# Minibinder designs against a mannitol-specific enzyme IIA component

The target was the mannitol-specific phosphotransferase enzyme IIA component from Enterococcus.

Target sequence: MFDFSDIFILLNQSFSDAQTAIEVVGQKLVQAGKIAPEYIPSMQARQQQLSVHIGNYIAIPHGENGSQQWIKEAGMAFVQVPDGVNFGSERHPKLATVLFFVYLTDQKLAGLQEIAFLGTDLTQVMALSDAKTPTEVLTILTETTF

Starting binder sequence: SDLEEEEEEVEQIKEAVERLVDELERDFDLTEEEQAEFDKLKEEMRERFDLIMARLRNKRLETFQGRVAAARQ

This is the structural model for those sequences.
């Protein structure tokens, strides 16, 4: 069983673009003591190098290599964006309704595995996008989705 | 087809997650024991993706067999 006990949850967010989403959520993570402010531009730069959109309305914002020094308390954040935010380009849009911010400094890969496999099932992604409470989110994340 | 598109999405997700894992591995300062555990998790992830892909390919075969059976009635 995978344990999402450390996940930070933001529901019902709306953003004009990916860079703004990373800035706004990043500042909340700074205020929560999870990352230093310098991690934010690192995540923005990583998105510009190669979109962090992985398919099926999911994006996984994370920092560039070498930015681990800016992580204060390792973890992940789930951010729900029901109206979607474009992590692609205008010509090749890649809408995301579910964002998993990743700020890890060790081998806690089990969460990434579950995100990846849950993401192969669009029905589960839609359920996350429609969830109304943090408890609903945690229930979906902890259930098997094959 | 819908099944081909689903396979492409799963492959894209696999590649994106594997890229992230490799990026994290470069930054982690793992002991030998931690590296062995990390490698095991990567292997388990690959095996689960293989199972998902096998399931999708079997669905395509069943769909094809169903079309042939329907055409013969």
């Amino acid at each position: 069983m995978f344990d999402f006990s450390d996940i930070f949850i933001l529901l019902n967010q709306s953003f004009s673009d990916a860079q703004t989403a990373i800035e706004v959520v990043g500042q909340k993570l700074v205020q929560a003591g999870k990352i230093a402010p310098e991690y934010i531009p690192s995540m923005q730069a990583r998105q510009q190098q190669l979109s962090v959109h992985i398919g099926n309305y999911i994006a996984i914002p994370h920092g560039e290599n070498g930015s681990q020094q800016w992580i204060k308390e390792a973890g992940m954040a789930f951010v729900q964006v029901p109206d979607g935010v474009n992590f692609g380009s205008e010509r090749h849009p890649k809408l995301a309704t579910v964002l998993f911010f990743v700020y890890l400094t060790d081998q806690k890969l089990a969460g990434l595995q579950e995100i990846a496999f849950l993401g192969t099932d669009l029905t589960q992604v839609m359920a996350l996008s429609d969830a109304k409470t943090p408890t609903e989110v945690l229930t979906i994340l902890t259930e098997t989705t094959f | 087809s819908d099944l081909e598109e689903e396979e492409e999405e799963v492959e894209q997700i696999k590649e994106a997650v594997e890229r992230l894992v490799d990026e994290l591995e470069r930054d982690f300062d793992l002991t030998e024991e931690e590296q062995a555990e990390f490698d095991k998790l990567k292997e388990e992830m690959r095996e689960r993706f293989d199972l998902i892909m096998a399931r999708l390919r079997n669905k395509r075969l069943e769909t094809f067999q169903g079309r042939v059976a329907a055409a013969r009635q």

All structures and changes in binding described here were predicted by computation, not measured.

1. F28Y+R48L changed the binder's loop residue Phe28, which lay against target Leu104, Thr105, Asp106 and Gln107, and its second-helix Arg48, which formed a salt bridge with target Glu114 and touched Phe117 and Phe146. Predicted affinity diminished versus the starting design, which remained the incumbent. No reliable pose emerged to show which edit was responsible.

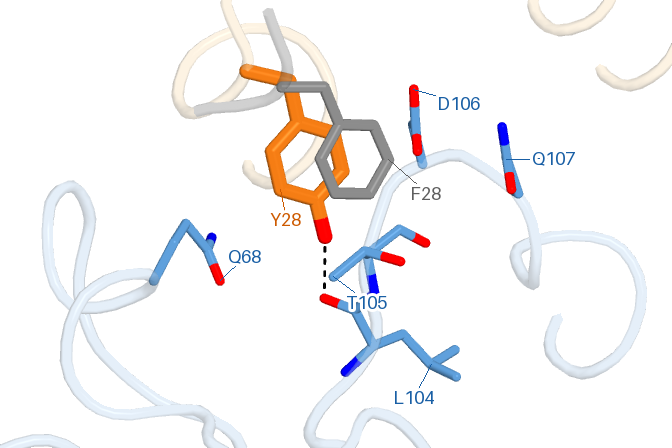
F28Y is shown with the old side chain in gray, the new in orange, and target Gln68 and Leu104 to Gln107 in blue. These views use one predicted model apiece and draw its polar contacts as dashes; some don't hold up in repeat predictions, and the text doesn't count them.

2. F28M alone replaced the ring resting on target Leu104 to Gln107. With this edit, the complex was predicted to be about as stable as before, and the incumbent stayed. Methionine touched only target Asp106, suggesting that the ring's broader contact was dispensable.

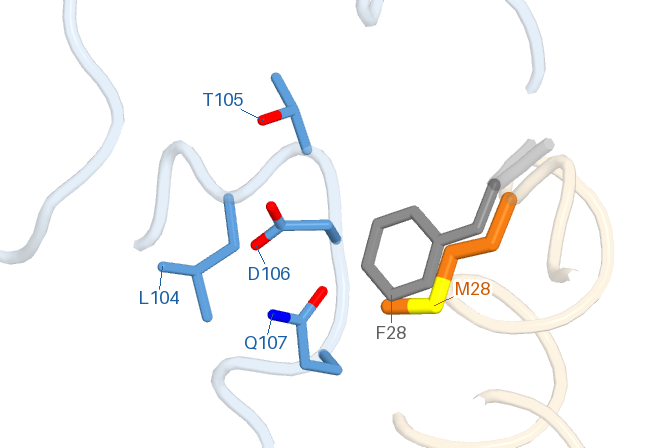
F28M is shown beside target Leu104, Thr105, Asp106 and Gln107.

3. F28E+I52A put an acid at the same loop position and shortened the binder's second-helix Ile52, which touched target Phe117. The predicted effect was much weaker binding. The binder could not be placed reliably; repulsion from target Asp106 and lost hydrophobic packing were both plausible causes.

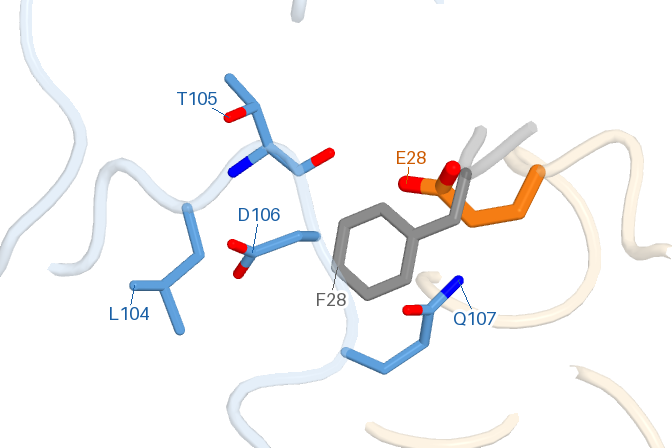
F28E is shown beside target Leu104 to Gln107.

4. V17I+F38V enlarged the binder's first-helix Val17, next to target Ala116, and shrank its second-helix Phe38, next to target Gln107 and Leu109. The computed outcome for target engagement was an improvement, and this design became the incumbent. Ile17 reached target Ile54 as well as Ala116, while Val38 kept only target Gln107. The extra methyl group may have filled a hydrophobic gap, though neither edit was tested alone.

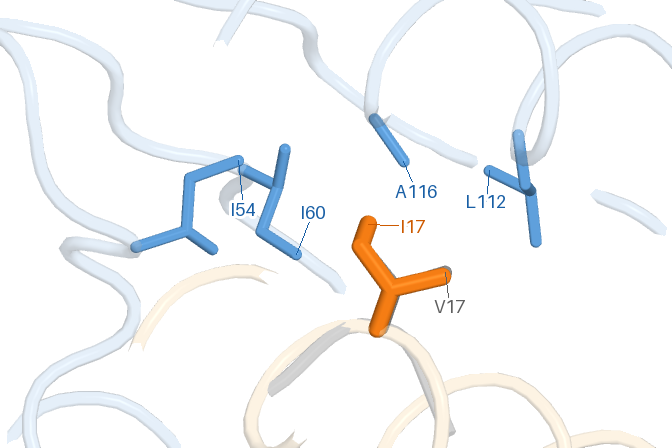
V17I is shown among target Ile54, Ile60, Leu112 and Ala116.

5. D27L+R48T replaced binder Asp27, which ended the first helix, touching target Asn65 and hydrogen bonding with Gly66 and Gln68, and binder Arg48, which lay on target Phe117. Once both were introduced, the binder was predicted to be far weaker. No dependable pose was found, so lost polar contacts and lost reach toward Phe117 remained only possible explanations.

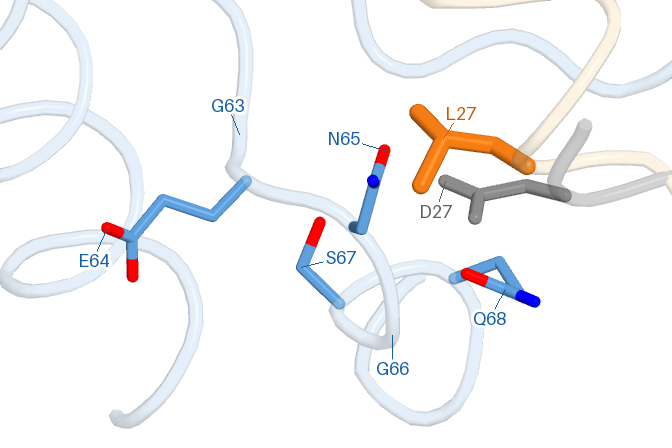
D27L is shown beside target Gly63 to Gln68.

6. L20I altered the binder's first-helix Leu20, which sat against target Ile60, His62 and Leu112. Predicted affinity improved over the incumbent, and the edit was kept. Isoleucine retained target Ile60 and His62 but left Leu112. Branching nearer the backbone may have fitted this patch better, although the contacts did not explain the gain.

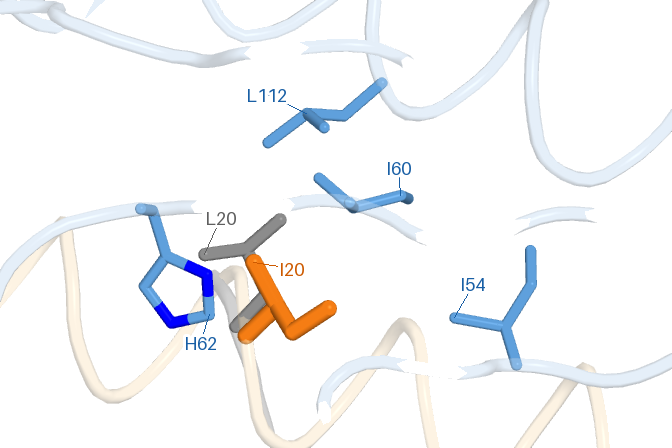
L20I is shown among target Ile54, Ile60, His62 and Leu112.

7. R19Y+E23N changed two residues of the binder's first helix: Arg19 touched target Leu50, and Glu23 made a salt bridge with target Arg46 and a hydrogen bond to His62. With this pair, the modelled complex was far less stable. Its pose was uncertain, but neutral asparagine could not have kept the salt bridge, which may have contributed.

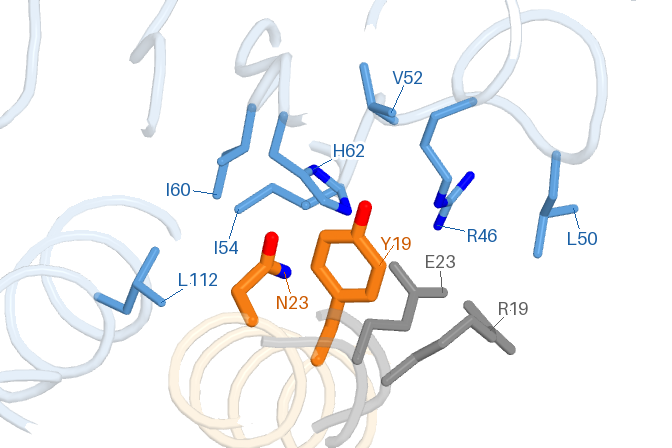
R19Y+E23N is laid onto the earlier design's pose, near target Arg46, Leu50, Ile54 and His62.

8. E9A+F28M replaced the binder's first-helix Glu9, hydrogen bonded to the backbone of target Asn56, and its Phe28, then touching target Leu104 to Gln107 and Leu109. The expected effect was stronger binding, and both edits were carried forward. Ala9 only grazed target Asn56, Met28 kept all the ring's partners except Gln107, and binder Ile13 gained target Gly119. The first helix may have settled more closely. F28M had been neutral on a different background, so credit could not be firmly assigned.

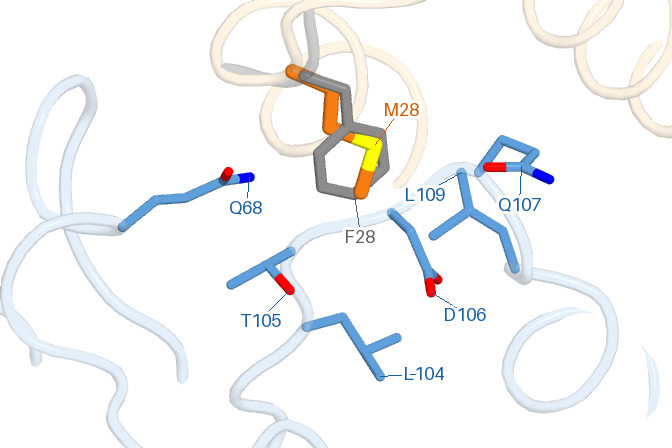
F28M is shown near target Gln68, Leu104 to Gln107, and Leu109.

9. E6D+V38Q changed the binder's first-helix Glu6, which had no lasting target contact, and its Val38, which lay against target Gln107 and Leu109. The predicted outcome was a loss of engagement. Asp6 stayed free, Gln38 only brushed target Lys108 and Leu109, and binder Glu37 and Leu41 lost target Gln107 and Leu109, respectively. A polar side chain at 38 may have loosened this stretch of helix.

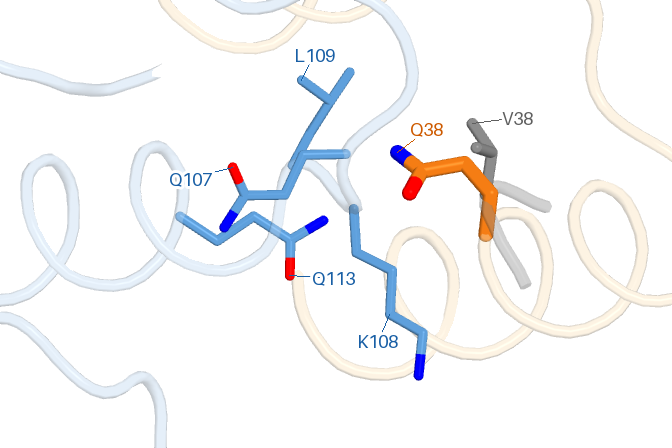
V38Q is shown near target Gln107, Lys108, Leu109 and Gln113.

10. D27S shortened binder Asp27, which touched target Asn65 and Gln68 and hydrogen bonded to the Gly66 backbone. Once it was introduced, the modelled binder was neither clearly tighter nor weaker, and the edit was not kept. Serine still touched target Asn65 and hydrogen bonded to Gln68 through its backbone, so the charge and the Gly66 bond appeared dispensable.

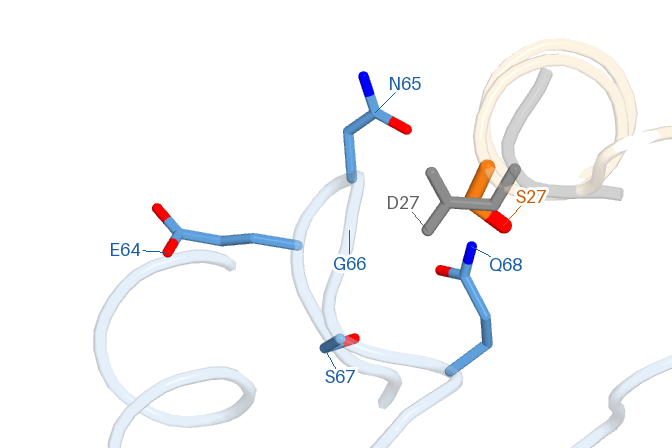
D27S is shown beside target Glu64 to Gln68.

11. E6W+D27Y put aromatic rings in place of the binder's unengaged Glu6 and its Asp27, which met target Asn65, Gly66 and Gln68. Computed affinity fell below the incumbent's. Trp6 hydrogen bonded to the backbone of target Thr120, and Tyr27 contacted target Glu64, Asn65 and Gln68. These contacts did not explain the loss, though bulk may have suited the polar loop poorly.

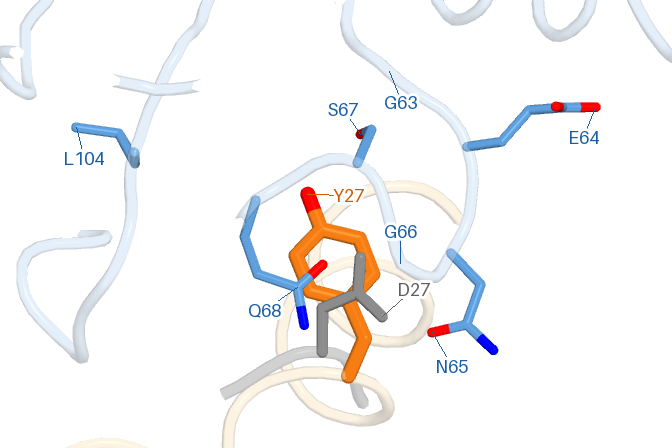
D27Y is shown near target Gly63 to Gln68 and Leu104.

12. E23D+D27G shortened binder Glu23, the partner of target Arg46 and His62, and removed the side chain facing target Asn65, Gly66 and Gln68. With these edits, the complex was predicted to be less stable. Asp23 kept both partners, and the Gly27 backbone hydrogen bonded to target Asn65. The shorter acid may have pulled the helix out of position, or glycine may have destabilized its end.

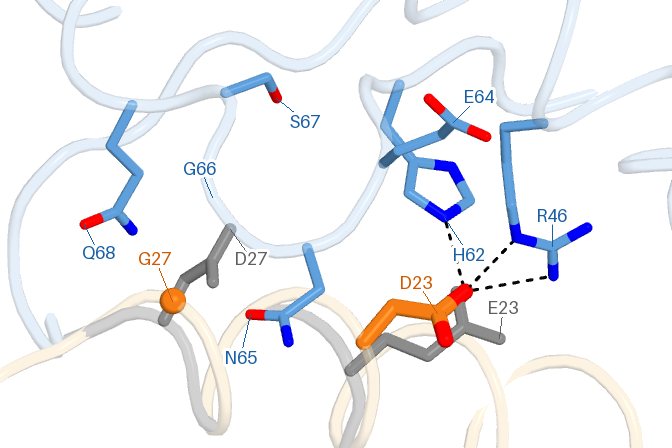
E23D+D27G is shown with target Arg46, His62 and Glu64 to Gln68.

13. I17V+F49T trimmed binder Ile17, on target Ala116, and the binder's second-helix Phe49, on target Phe117. The modelled effect was weaker binding. Val17 touched target Ile54, Leu112 and Ala116, whereas Thr49 scarcely reached target Phe117. Lost aromatic packing was a plausible cause, but the edits were not separated.

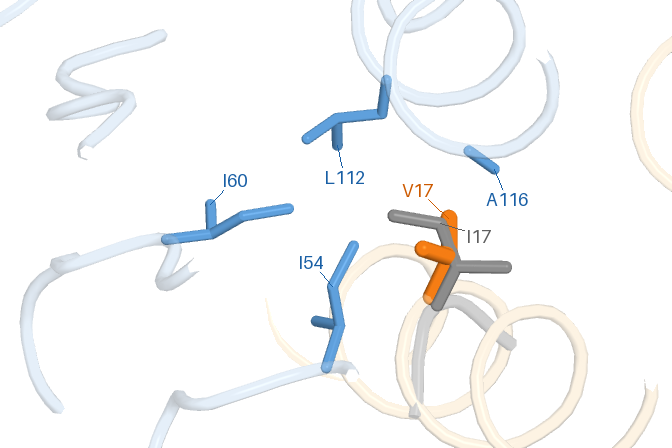
I17V is shown among target Ile54, Ile60, Leu112 and Ala116.

14. M28K+V38T changed binder Met28, against target Leu104 to Asp106 and Leu109, and binder Val38, against target Gln107 and Leu109. The computed outcome was a large loss of engagement. Lys28 touched only target Gln68 and Asp106, Thr38 hardly met target Leu109, and binder Glu37 lost its hydrogen bond to target Gln107. The surface around Leu109 probably needed nonpolar cover.

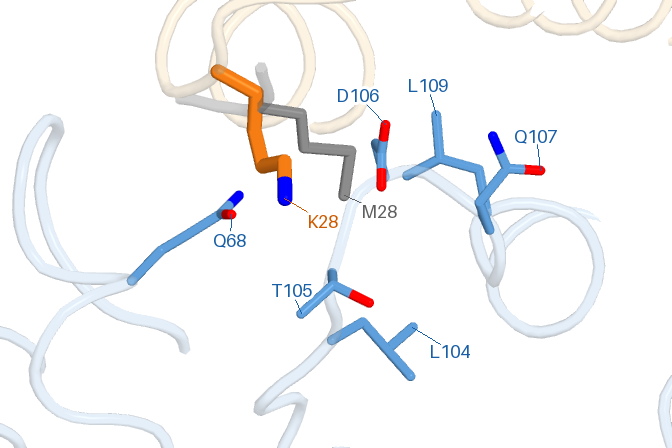
M28K is shown near target Gln68, Leu104 to Gln107, and Leu109.

15. N58Q lengthened the binder's second-helix Asn58, which had no persistent contact with the target. Predicted affinity was essentially retained, and the incumbent stayed. Glutamine found no partner either, as expected outside the interface.

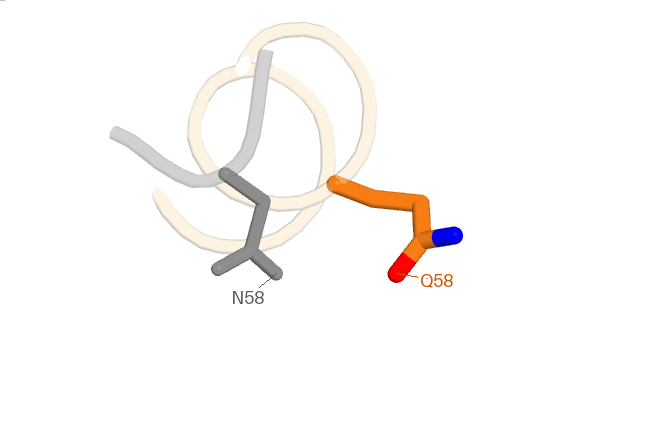
N58Q is shown with no target residue near enough to draw.

16. A9V enlarged binder Ala9, which just grazed target Asn56. With valine, the modelled complex was about as stable as before, so alanine stayed. Val9 rested on target Asn56, but binder Ile13 lost target Gly55 and Asn56, and binder Leu24 lost target Leu109, perhaps cancelling any benefit.

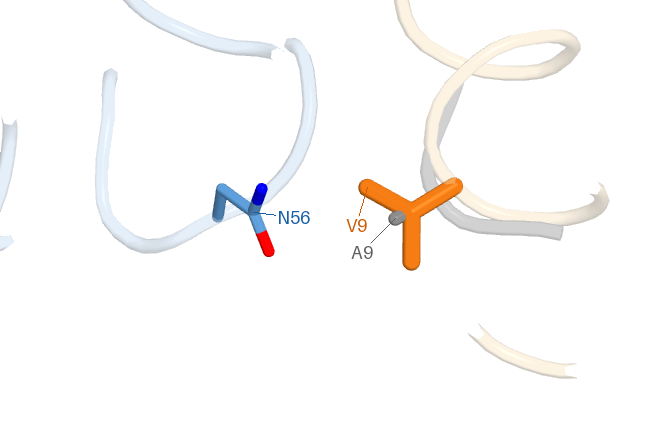
A9V is shown beside target Asn56.

17. Q12E+I52L changed the binder's first-helix Gln12, in faint contact with target Ile54, and its Ile52, on target Phe117. The predicted effect was stronger binding, making this design the incumbent. Glu12 lay against target Ile54 and formed a salt bridge with Lys94, Leu52 moved to target Thr120, and binder Arg48 gained a hydrogen bond to target Gln113. The new charge pair, the repacked second helix or both may have helped.

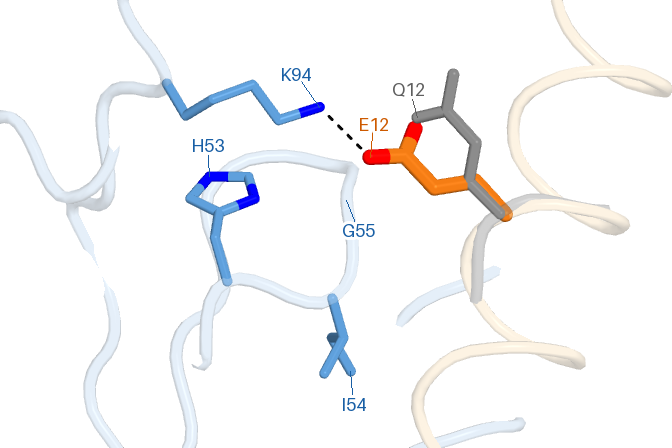
Q12E is shown with target His53, Ile54, Gly55 and Lys94.

18. R26S+D27S replaced binder Arg26, which lacked a regular target partner, and binder Asp27, which met target Asn65, Gly66 and Gln68. The predicted outcome was no appreciable change in engagement, and neither edit was kept. Ser27 touched target Asn65 and Ser26 brushed it, again suggesting that a small polar residue sufficed here.

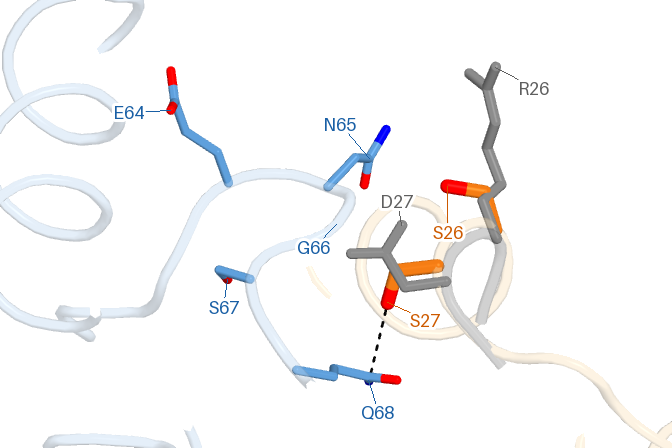
R26S+D27S is shown beside target Glu64 to Gln68.

19. E23V removed the binder carboxylate that bridged target Arg46 and His62. Once it was introduced, the binder was predicted to be much weaker. Valine lay against target Ile60 and His62, the pose shifted, binder Glu12 lost target Ile54 and Lys94, and binder Val10 lost target Thr120. The glutamate's polar bonds had probably held the first helix in register, which added hydrophobic contact could not do.

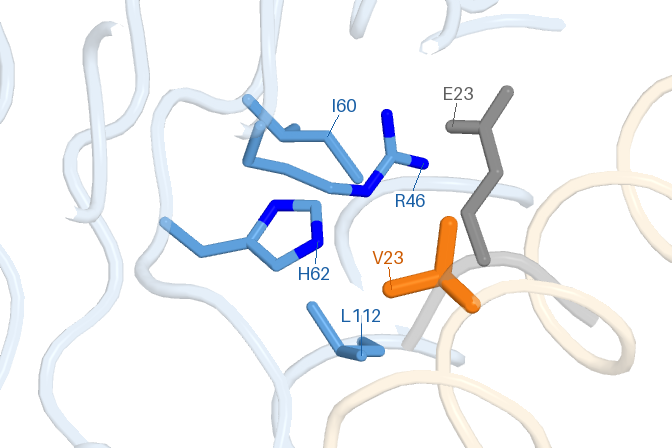
E23V is shown with the old binder laid onto the new pose, near target Arg46, Ile60, His62 and Leu112.

The best overall was design 17, which carried E9A+Q12E+V17I+L20I+F28M+F38V+I52L. It was predicted to bind far better than the start, with a confidently modelled interface.

Final binder sequence: SDLEEEEEAVEEIKEAIERIVDELERDMDLTEEEQAEVDKLKEEMRERFDLLMARLRNKRLETFQGRVAAARQ

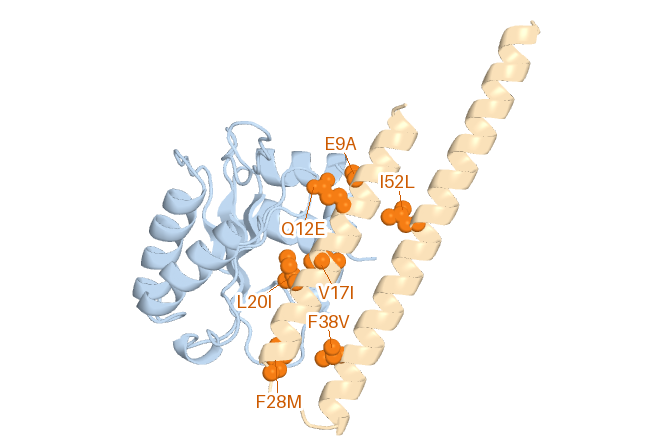
The final complex is shown with the target in pale blue, the binder in pale orange, and side chains that differ from the start as orange spheres.

The predictions favored a first helix with an aliphatic face: binder Ile13, Ala16, Ile17, Ile20 and Val21 covered target Ile54, Ile60, His62, Leu112 and Ala116. Single edits supported isoleucine over leucine at 20, and glutamate over valine at 23, opposite target Arg46 and His62. Binder Glu12, facing target Lys94, and a small residue at 9 arrived in favorable pairs, so their individual value was less certain.

Along the binder's loop and second helix, the predictions favored methionine or phenylalanine at 28 and valine at 38, near target Thr105 to Leu109. They also favored designs that kept binder Arg48 beside target Gln113 and Glu114, Phe49 on target Phe117 and a large aliphatic residue at 52. Binder position 27 accepted aspartate or serine.

The clearest thing to avoid was losing the acid at binder position 23. On the weaker evidence of paired edits, the predictions also disfavored a charge at 28, polar residues at 38, bulky residues or glycine at 27, and the loss of Arg48 or Phe49.